Editing a nanobody against a 2-keto-4-pentenoate hydratase

The surface covered by this nanobody (VHH) was the exposed start of a helix and the loops around it, on a 2-keto-4-pentenoate hydratase from Stappiaceae. All structures and binding effects described here came from computation, and none should be taken as an experimental result.

Target sequence: MKLDAALEARLTQASAMLAECRRQGGALERLPEEARPQSMLEGYEIQRRVHALLGDAPVRHWKTSETGPKGAMTAPIHGSRIFTSPASVGRVNALETEIALQLGQDLPFRDGEPYTREDVLAAVSHYALAFELCASRWLVKDVEVEEKIADCLSNDGLVLGTPVPFTGDILSPVKRLVLMRDGTPEPFTPNDIDPAGSLTAYVNAGGDRFGGFKAGDWIITGSMSGVQNAPAPGLWTARWDDRLEISLTITG

Starting nanobody: QVQLVESGGGLVQAGGSLRLSCVVSGSVPNIYLMGWYRQAPGKQRELVAAINGAGSTYYVDSVKGRFTISKDNAKKTVYLQMNSLKPEDTADYFCNLEAYNDGILNVWGQGTQVTVSS

Predicted complex (target, then binder):
Amino acid sequence: MKLDAALEARLTQASAMLAECRRQGGALERLPEEARPQSMLEGYEIQRRVHALLGDAPVRHWKTSETGPKGAMTAPIHGSRIFTSPASVGRVNALETEIALQLGQDLPFRDGEPYTREDVLAAVSHYALAFELCASRWLVKDVEVEEKIADCLSNDGLVLGTPVPFTGDILSPVKRLVLMRDGTPEPFTPNDIDPAGSLTAYVNAGGDRFGGFKAGDWIITGSMSGVQNAPAPGLWTARWDDRLEISLTITG
Amino acid sequence: QVQLVESGGGLVQAGGSLRLSCVVSGSVPNIYLMGWYRQAPGKQRELVAAINGAGSTYYVDSVKGRFTISKDNAKKTVYLQMNSLKPEDTADYFCNLEAYNDGILNVWGQGTQVTVSS
């Protein structure tokens, strides 16, 4: 099948604009109409091109979303915005507290043979707490899902906590989360997540990820804490059970 | 050249059933997603149901439990079984295909009308 010249022009313009926006640390009102992705696969191709334009290594860190009109969605996390705990950053637009899973085995795409939850659990080697740093590149709130995908689902970075060997499925994890700022409990809207379920949904979603996940990849699996909009400067810490911990200093 | 042809629409009494079919002509490897959308007069086109290459299904809340999407790979056909139809289901129904085959392919059918009488 021939590559459509209009398709190529659209992908080139959108990816260049988003890559430049990320380099400058700003936002766009919206892509011009001629550069807007017209399908989920165009959105994912823009993600891929932006990652390449930013000069990043192969993707080793991913975010997922269980919610979307066409199922599970993913985005790469760009290497220049990946930090390890303890970390320090200037200003954060939004903060989310998540569980990250690390694979010890590849999970390639399997056409017609979906992975089970047990298959996915057996592939996980480590887990950690994670802070997702979030910011939309769009000033317009009601962009289409394809545009959200192109913007890597509002990802603006990742802080990865200390990895711990994985010991089994995680059920009802939000009840074991403690989130603090400067030693004081920080209120949050609890959201009970299903890390293995999220990962299973994504690996079964299909060929838009081209080869699936690789051994060593980290995947964040959704916020337990809701969204901390414009989090105040200070020392942000989280612990999960007696096993996981993470810290981030937001300097302002 | 890939084309989608819908059939199975028509007039049906509320509470009744219809089965829509979408036949894919041409060779389409690596299908990412196929779906059914609908558009009522004066409204935006909305997703109704989708099925991915692995066979996982997705439904808009208003049709969950009433509609079932399925596919038959040998016949290159995607079906929408619509049960317990309501007047609110009245719309043009469109089939859509997304695939990755040496590039991105996004194809729409011409639609089939469903009218649900009260």

Residues are numbered sequentially along each chain, not by an antibody scheme. At the outset, the binder's CDR3 lay against the target helix bearing M40, L41, E42 and E45, with CDR1 alongside. Binder residues L33, Y37, L47 and Y58 surrounded the target's loop residue K70, while CDR2 reached target N204 and A205. Each round edited the reference, meaning the best design so far, and was compared with it. Edits always refer to the binder.

Round 1. N30R, in CDR1, was predicted to bind far worse. The original asparagine had no steady contact with the target, and the arginine variant could not be placed with confidence. No lost contact explained the result, so the starting design remained the reference.

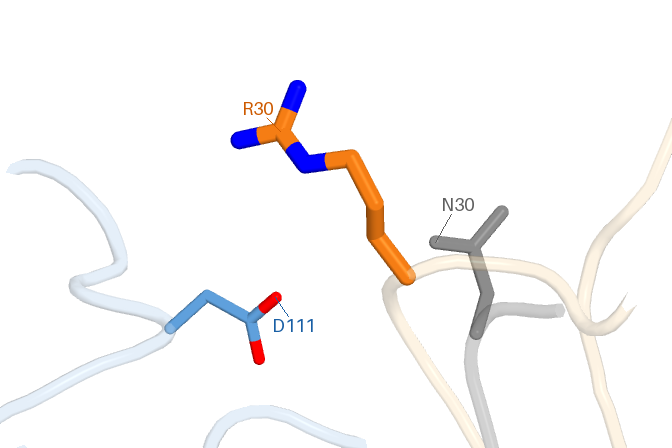
N30R near target D111, with the old side chain in gray, the new one in orange and target residues in blue. In every panel, a dashed line is a polar contact in that particular model; the discussion ignores those that don't recur across predictions.

Round 2. L33Y+N52D was computed to be highly unfavorable. In CDR1, L33 had rested against target K70, and in CDR2, N52 had hydrogen-bonded to the backbone of target N204 and A205. The variant had no reliable pose. Tyrosine may have crowded the lysine, and aspartate lacks asparagine's hydrogen-bond donor, but this round could not separate the two effects.

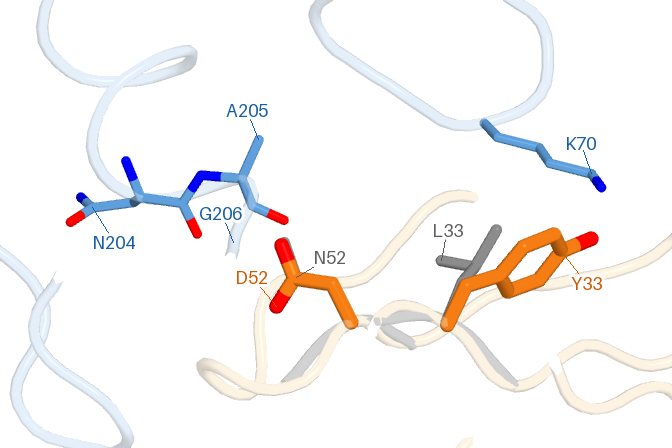
L33Y+N52D overlaid on the reference pose, with target K70, N204, A205 and G206.

Round 3. N101T, in CDR3, was predicted to strengthen binding. The asparagine had only grazed target M1, and the threonine made no lasting contact, so the contacts did not account for the gain. A branched side chain may have changed the loop's preferred shape. N101T was carried forward in the new reference.

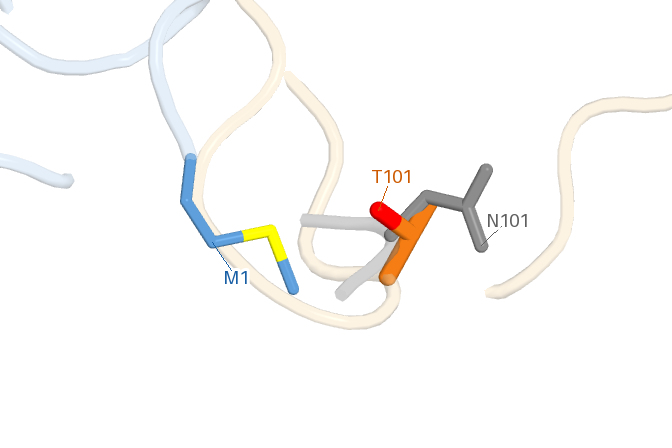
N101T shown with target M1.

Round 4. N30R, now on the T101 background, was predicted to weaken binding greatly. As before, the asparagine had no regular partner on the target and the variant's placement was uncertain. The cause remained unclear, but a position without contacts was evidently not free to take any side chain. The edit was dropped.

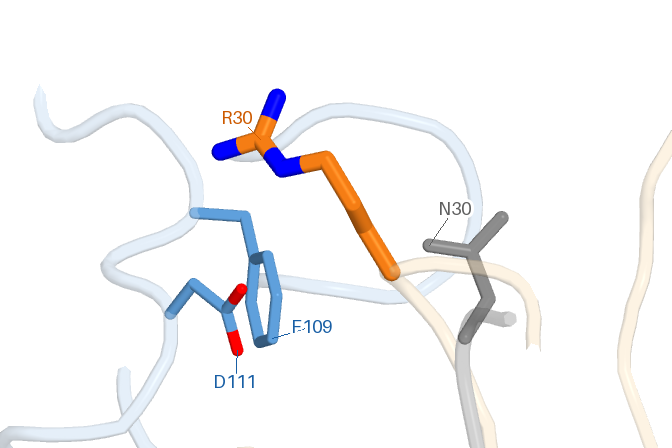
N30R beside target F109 and D111.

Round 5. E98L+Y100Q, both in CDR3, was far inferior by the score. E98 had hydrogen-bonded to target S39 and the backbone of M40 and L41, and Y100 had leaned on L41. No dependable pose emerged. The first turn of a helix exposes backbone NH groups that suit a carboxylate, and leucine cannot accept their hydrogen bonds. That was a plausible cause, though losing the aromatic ring may also have mattered.

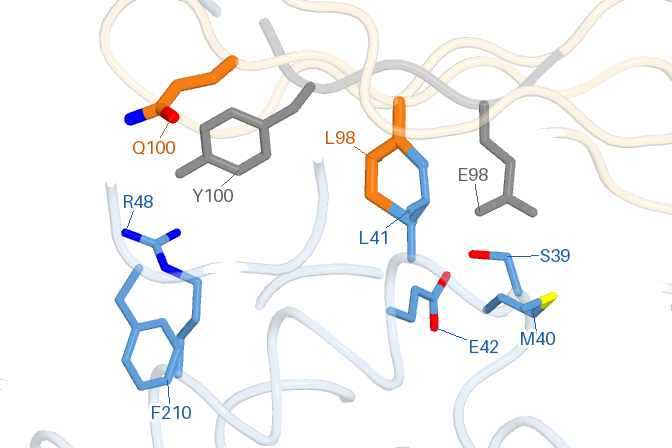
E98L+Y100Q with target S39, M40, L41, E42, R48 and F210.

Round 6. I104R, in CDR3, was predicted to bind much more weakly. The isoleucine had lain against target L41, E42 and E45. Two nearby glutamates might seem to invite an arginine, yet the variant found no convincing pose. The site may have needed compact nonpolar contact more than an opposite charge.

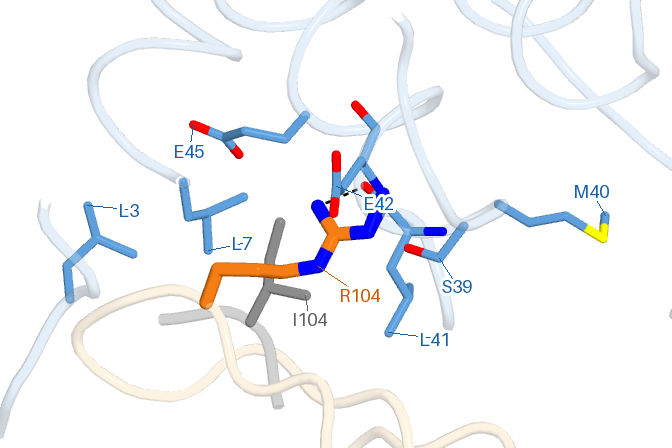
I104R among target L3, L7, S39, M40, L41, E42 and E45.

Round 7. I104N was also computed to be strongly unfavorable. Asparagine is close to isoleucine in size, but this variant too lacked a trustworthy pose. Length alone therefore seemed an unlikely explanation for the previous result. A polar group may have been costly to bury against target L41 and the carbon stems of the glutamates.

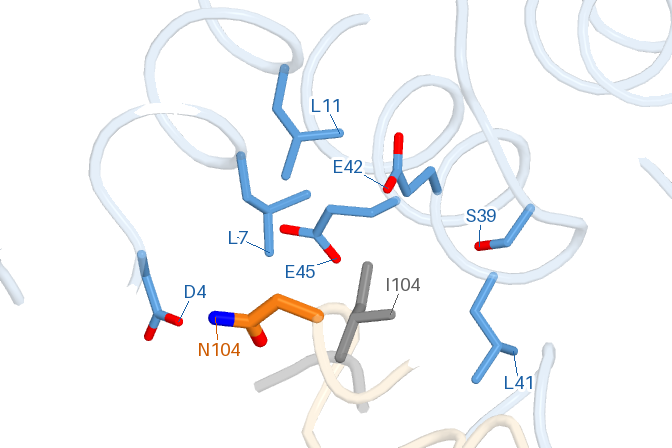
I104N overlaid on the reference pose, with target L7, L11, L41, E42 and E45.

Round 8. I104P was predicted to bind far more tightly. Proline kept the contacts with target L41, E42 and E45 and added one with L11, while binder Y100 gained a hydrogen bond to target E45. The ring is small and nonpolar, and it restricts the backbone, so it may have held CDR3 in a shape that fitted the helices. I104P joined N101T in the reference.

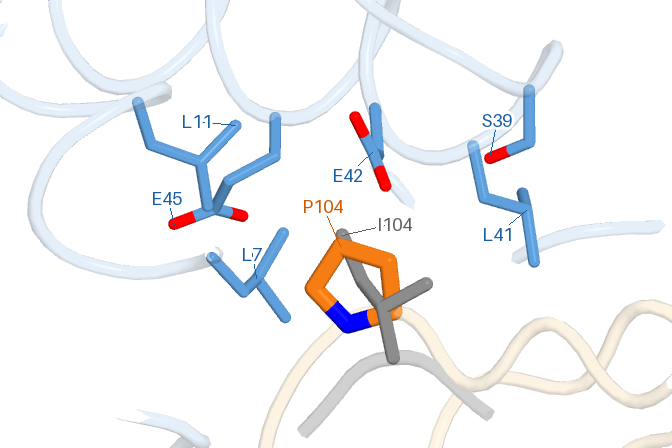
I104P with target L7, L11, S39, L41, E42 and E45.

Round 9. For L33R, the prediction was much worse binding. The leucine had packed against target K70, whereas the arginine variant could not be positioned reliably. Lysine offers a hydrocarbon stem that leucine can cover, and arginine would probably have brought extra bulk and a repelling charge to it. L33 stayed.

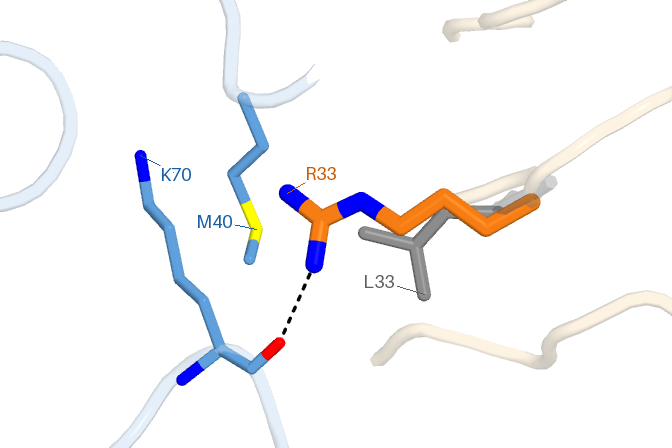
L33R next to target M40 and K70.

Round 10. L33S+E98G was predicted to weaken binding severely. L33 had covered target K70, and E98 had both packed against and hydrogen-bonded to target S39, M40 and L41. The variant's binding mode was uncertain. Shrinking both residues presumably stripped support from the lysine and the helix start at once, although neither edit could be blamed individually.

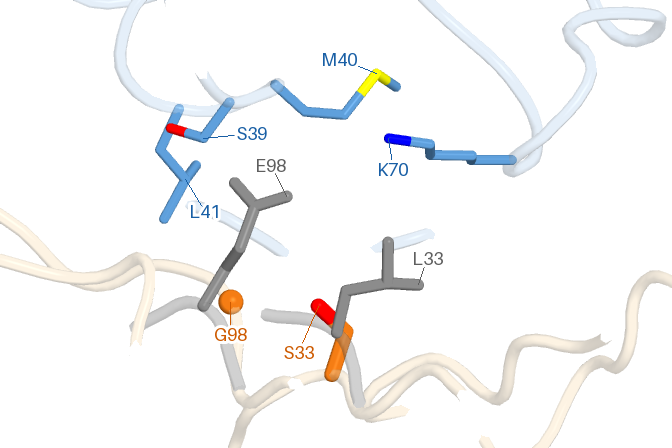
L33S+E98G overlaid on the reference pose, with target S39, M40, L41 and K70.

Round 11. Y32R+L33T, in CDR1, was computed to be very unfavorable. Y32 had spanned target M40, L41, G206 and G207, of which arginine kept only L41 and G207. T33 still touched target K70, which gained a contact with binder A50 and a salt bridge with binder E98, and binder G53 formed a backbone hydrogen bond with target G112. However, E98 lost its hydrogen bond to target S39 and its hold on M40. The new contacts apparently did not repay the losses at the helix.

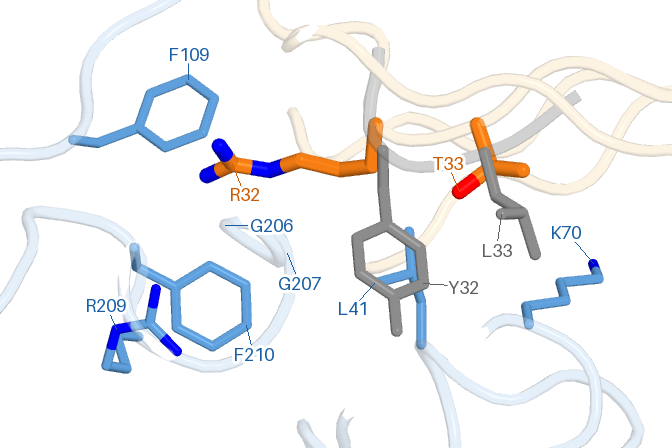
Y32R+L33T with target L41, K70, F109, G206, G207 and F210.

Round 12. Y32R alone was predicted to bind worse. The arginine touched target L41 and F109 and hydrogen-bonded to the backbone of G206, and the bond between binder G53 and target G112 reappeared. Packing on target M40 and G207 was gone, suggesting that a flexible chain covered this patch less well than a flat ring. The milder penalty implied that L33T had added to the cost in round 11. Neither variant was kept.

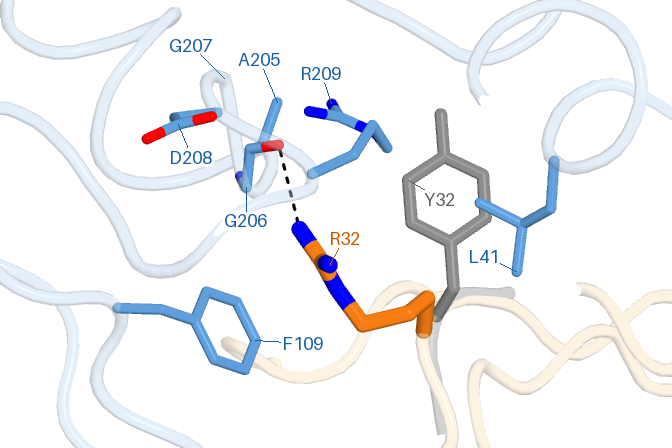
Y32R near target L41, F109, G206 and G207.

Round 13. Y32I was far inferior by the score. Isoleucine retained target L41 and G207 but lost M40 and G206, and a salt bridge between binder E98 and target K70 did not compensate. Being nonpolar was thus not enough. Like arginine, isoleucine missed M40, which supported the idea that tyrosine's breadth mattered.

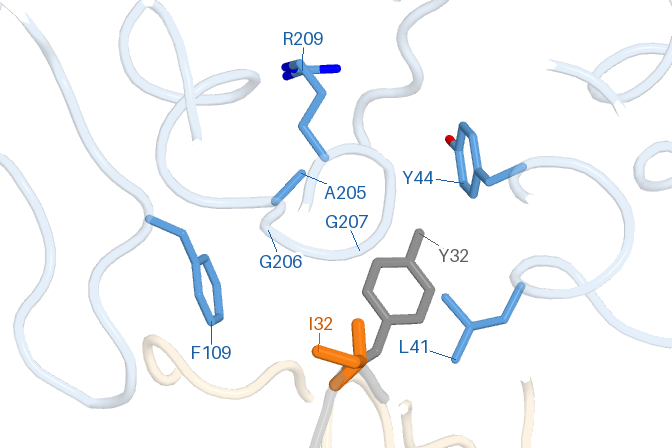
Y32I with target L41, Y44, G206 and G207.

Round 14. G53K+Y58F, both in CDR2, was predicted to bind more tightly. The glycine had merely brushed target G112, whereas the lysine packed against target D111 and formed a salt bridge with it. F58 kept the tyrosine's contacts with target K70 and G71, so the hydroxyl appeared dispensable. The new charge pair was the likelier source of the gain, though this round alone could not establish that. Both edits entered the reference.

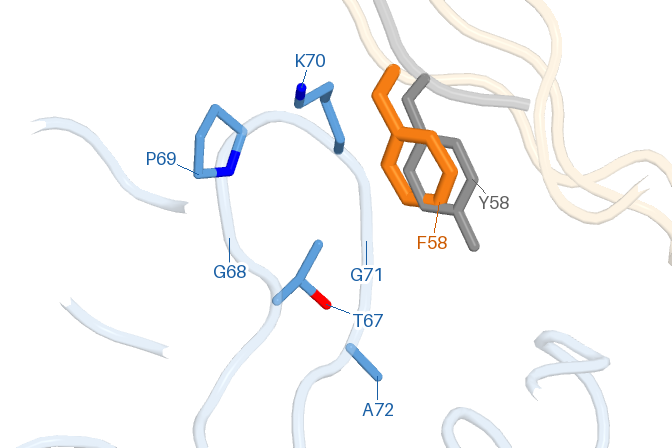
Y58F beside target P69, K70, G71 and A72.

Round 15. Y32H+P104D was predicted to bind far worse. Y32 had bridged the target's helix and the G206 and G207 loop, and P104 had nestled against target L11, L41, E42 and E45. The variant gave no credible pose. Aspartate would have put a negative charge beside two glutamates, and histidine offers a smaller, more polar ring. Either or both could have been responsible.

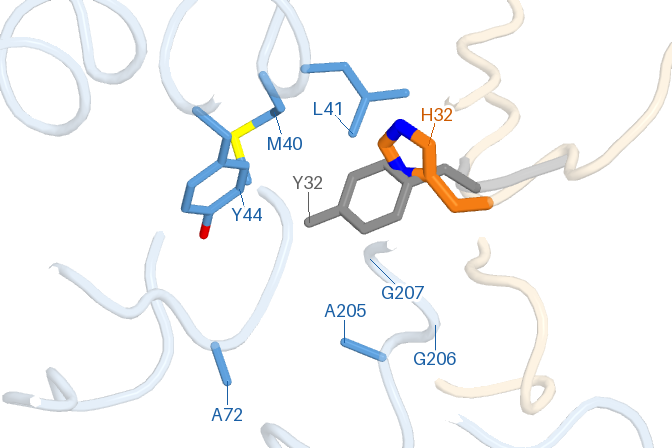
Y32H overlaid on the reference pose, with target M40, L41, Y44, G206 and G207.

Round 16. N52D on its own was computed to be unfavorable. By this stage N52 only skimmed target N204 and A205, and the aspartate kept just a faint contact with A205. Such slight contacts explained little, though a negative charge may have been unwelcome near backbone carbonyls. The penalty was smaller than in round 2, hinting that L33Y had contributed there, although the backgrounds differed. N52 was retained.

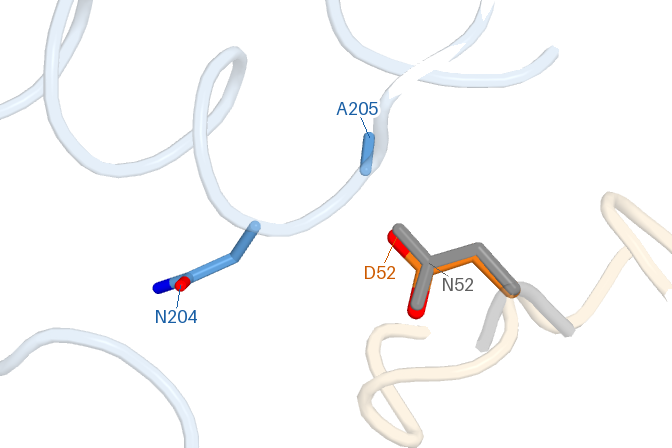
N52D with target N204 and A205.

Round 17. Reverting with K53G was predicted to weaken binding. The packing and salt bridge with target D111 disappeared, leaving the glycine in only glancing contact with D111 and G112. Because F58 stayed in place, this comparison isolated the lysine and supported its contribution in round 14. The separate effect of Y58F remained unknown, and the reference kept both.

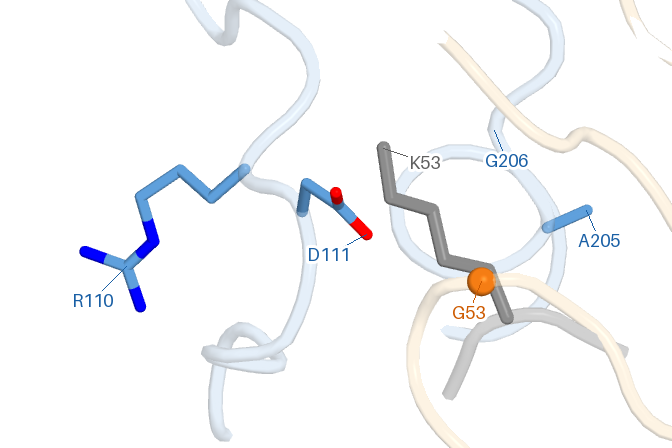
K53G near target R110, D111, A205 and G206.

The best design overall came from round 14 and carried G53K+Y58F+N101T+I104P. It was predicted to bind far better than the starting nanobody, and its interface was modelled with confidence.

Final nanobody: QVQLVESGGGLVQAGGSLRLSCVVSGSVPNIYLMGWYRQAPGKQRELVAAINKAGSTFYVDSVKGRFTISKDNAKKTVYLQMNSLKPEDTADYFCNLEAYTDGPLNVWGQGTQVTVSS

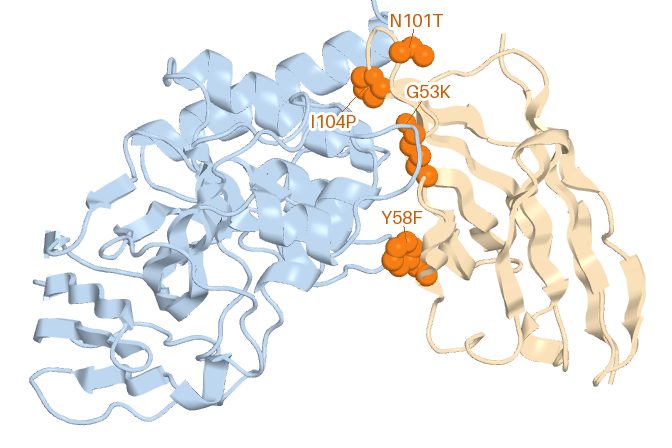
The final complex, with the target in pale blue, the binder in pale orange and the side chains that differ from the start as orange spheres.

Against this target, the predictions favored a close fit around the start of the M40 helix. That meant a broad aromatic ring at binder position 32 across target M40, L41, G206 and G207, and a compact nonpolar residue at 104, with proline the best of those tried. They also favored keeping binder E98 against the helix backbone, although it was never edited alone. Around target K70, the preferred design had binder L33 and an aromatic residue at 58, alongside the unedited framework residues Y37 and L47. A lysine at binder 53 paired usefully with target D111, and threonine was favored at 101 for reasons the contacts did not reveal.

The predictions argued against arginine at binder positions 30, 32, 33 and 104, isoleucine at 32, asparagine at 104 and aspartate at 52. Added charge was favored where it replaced a glycine and reached an opposite charge, and disfavored where it displaced a side chain that already packed well.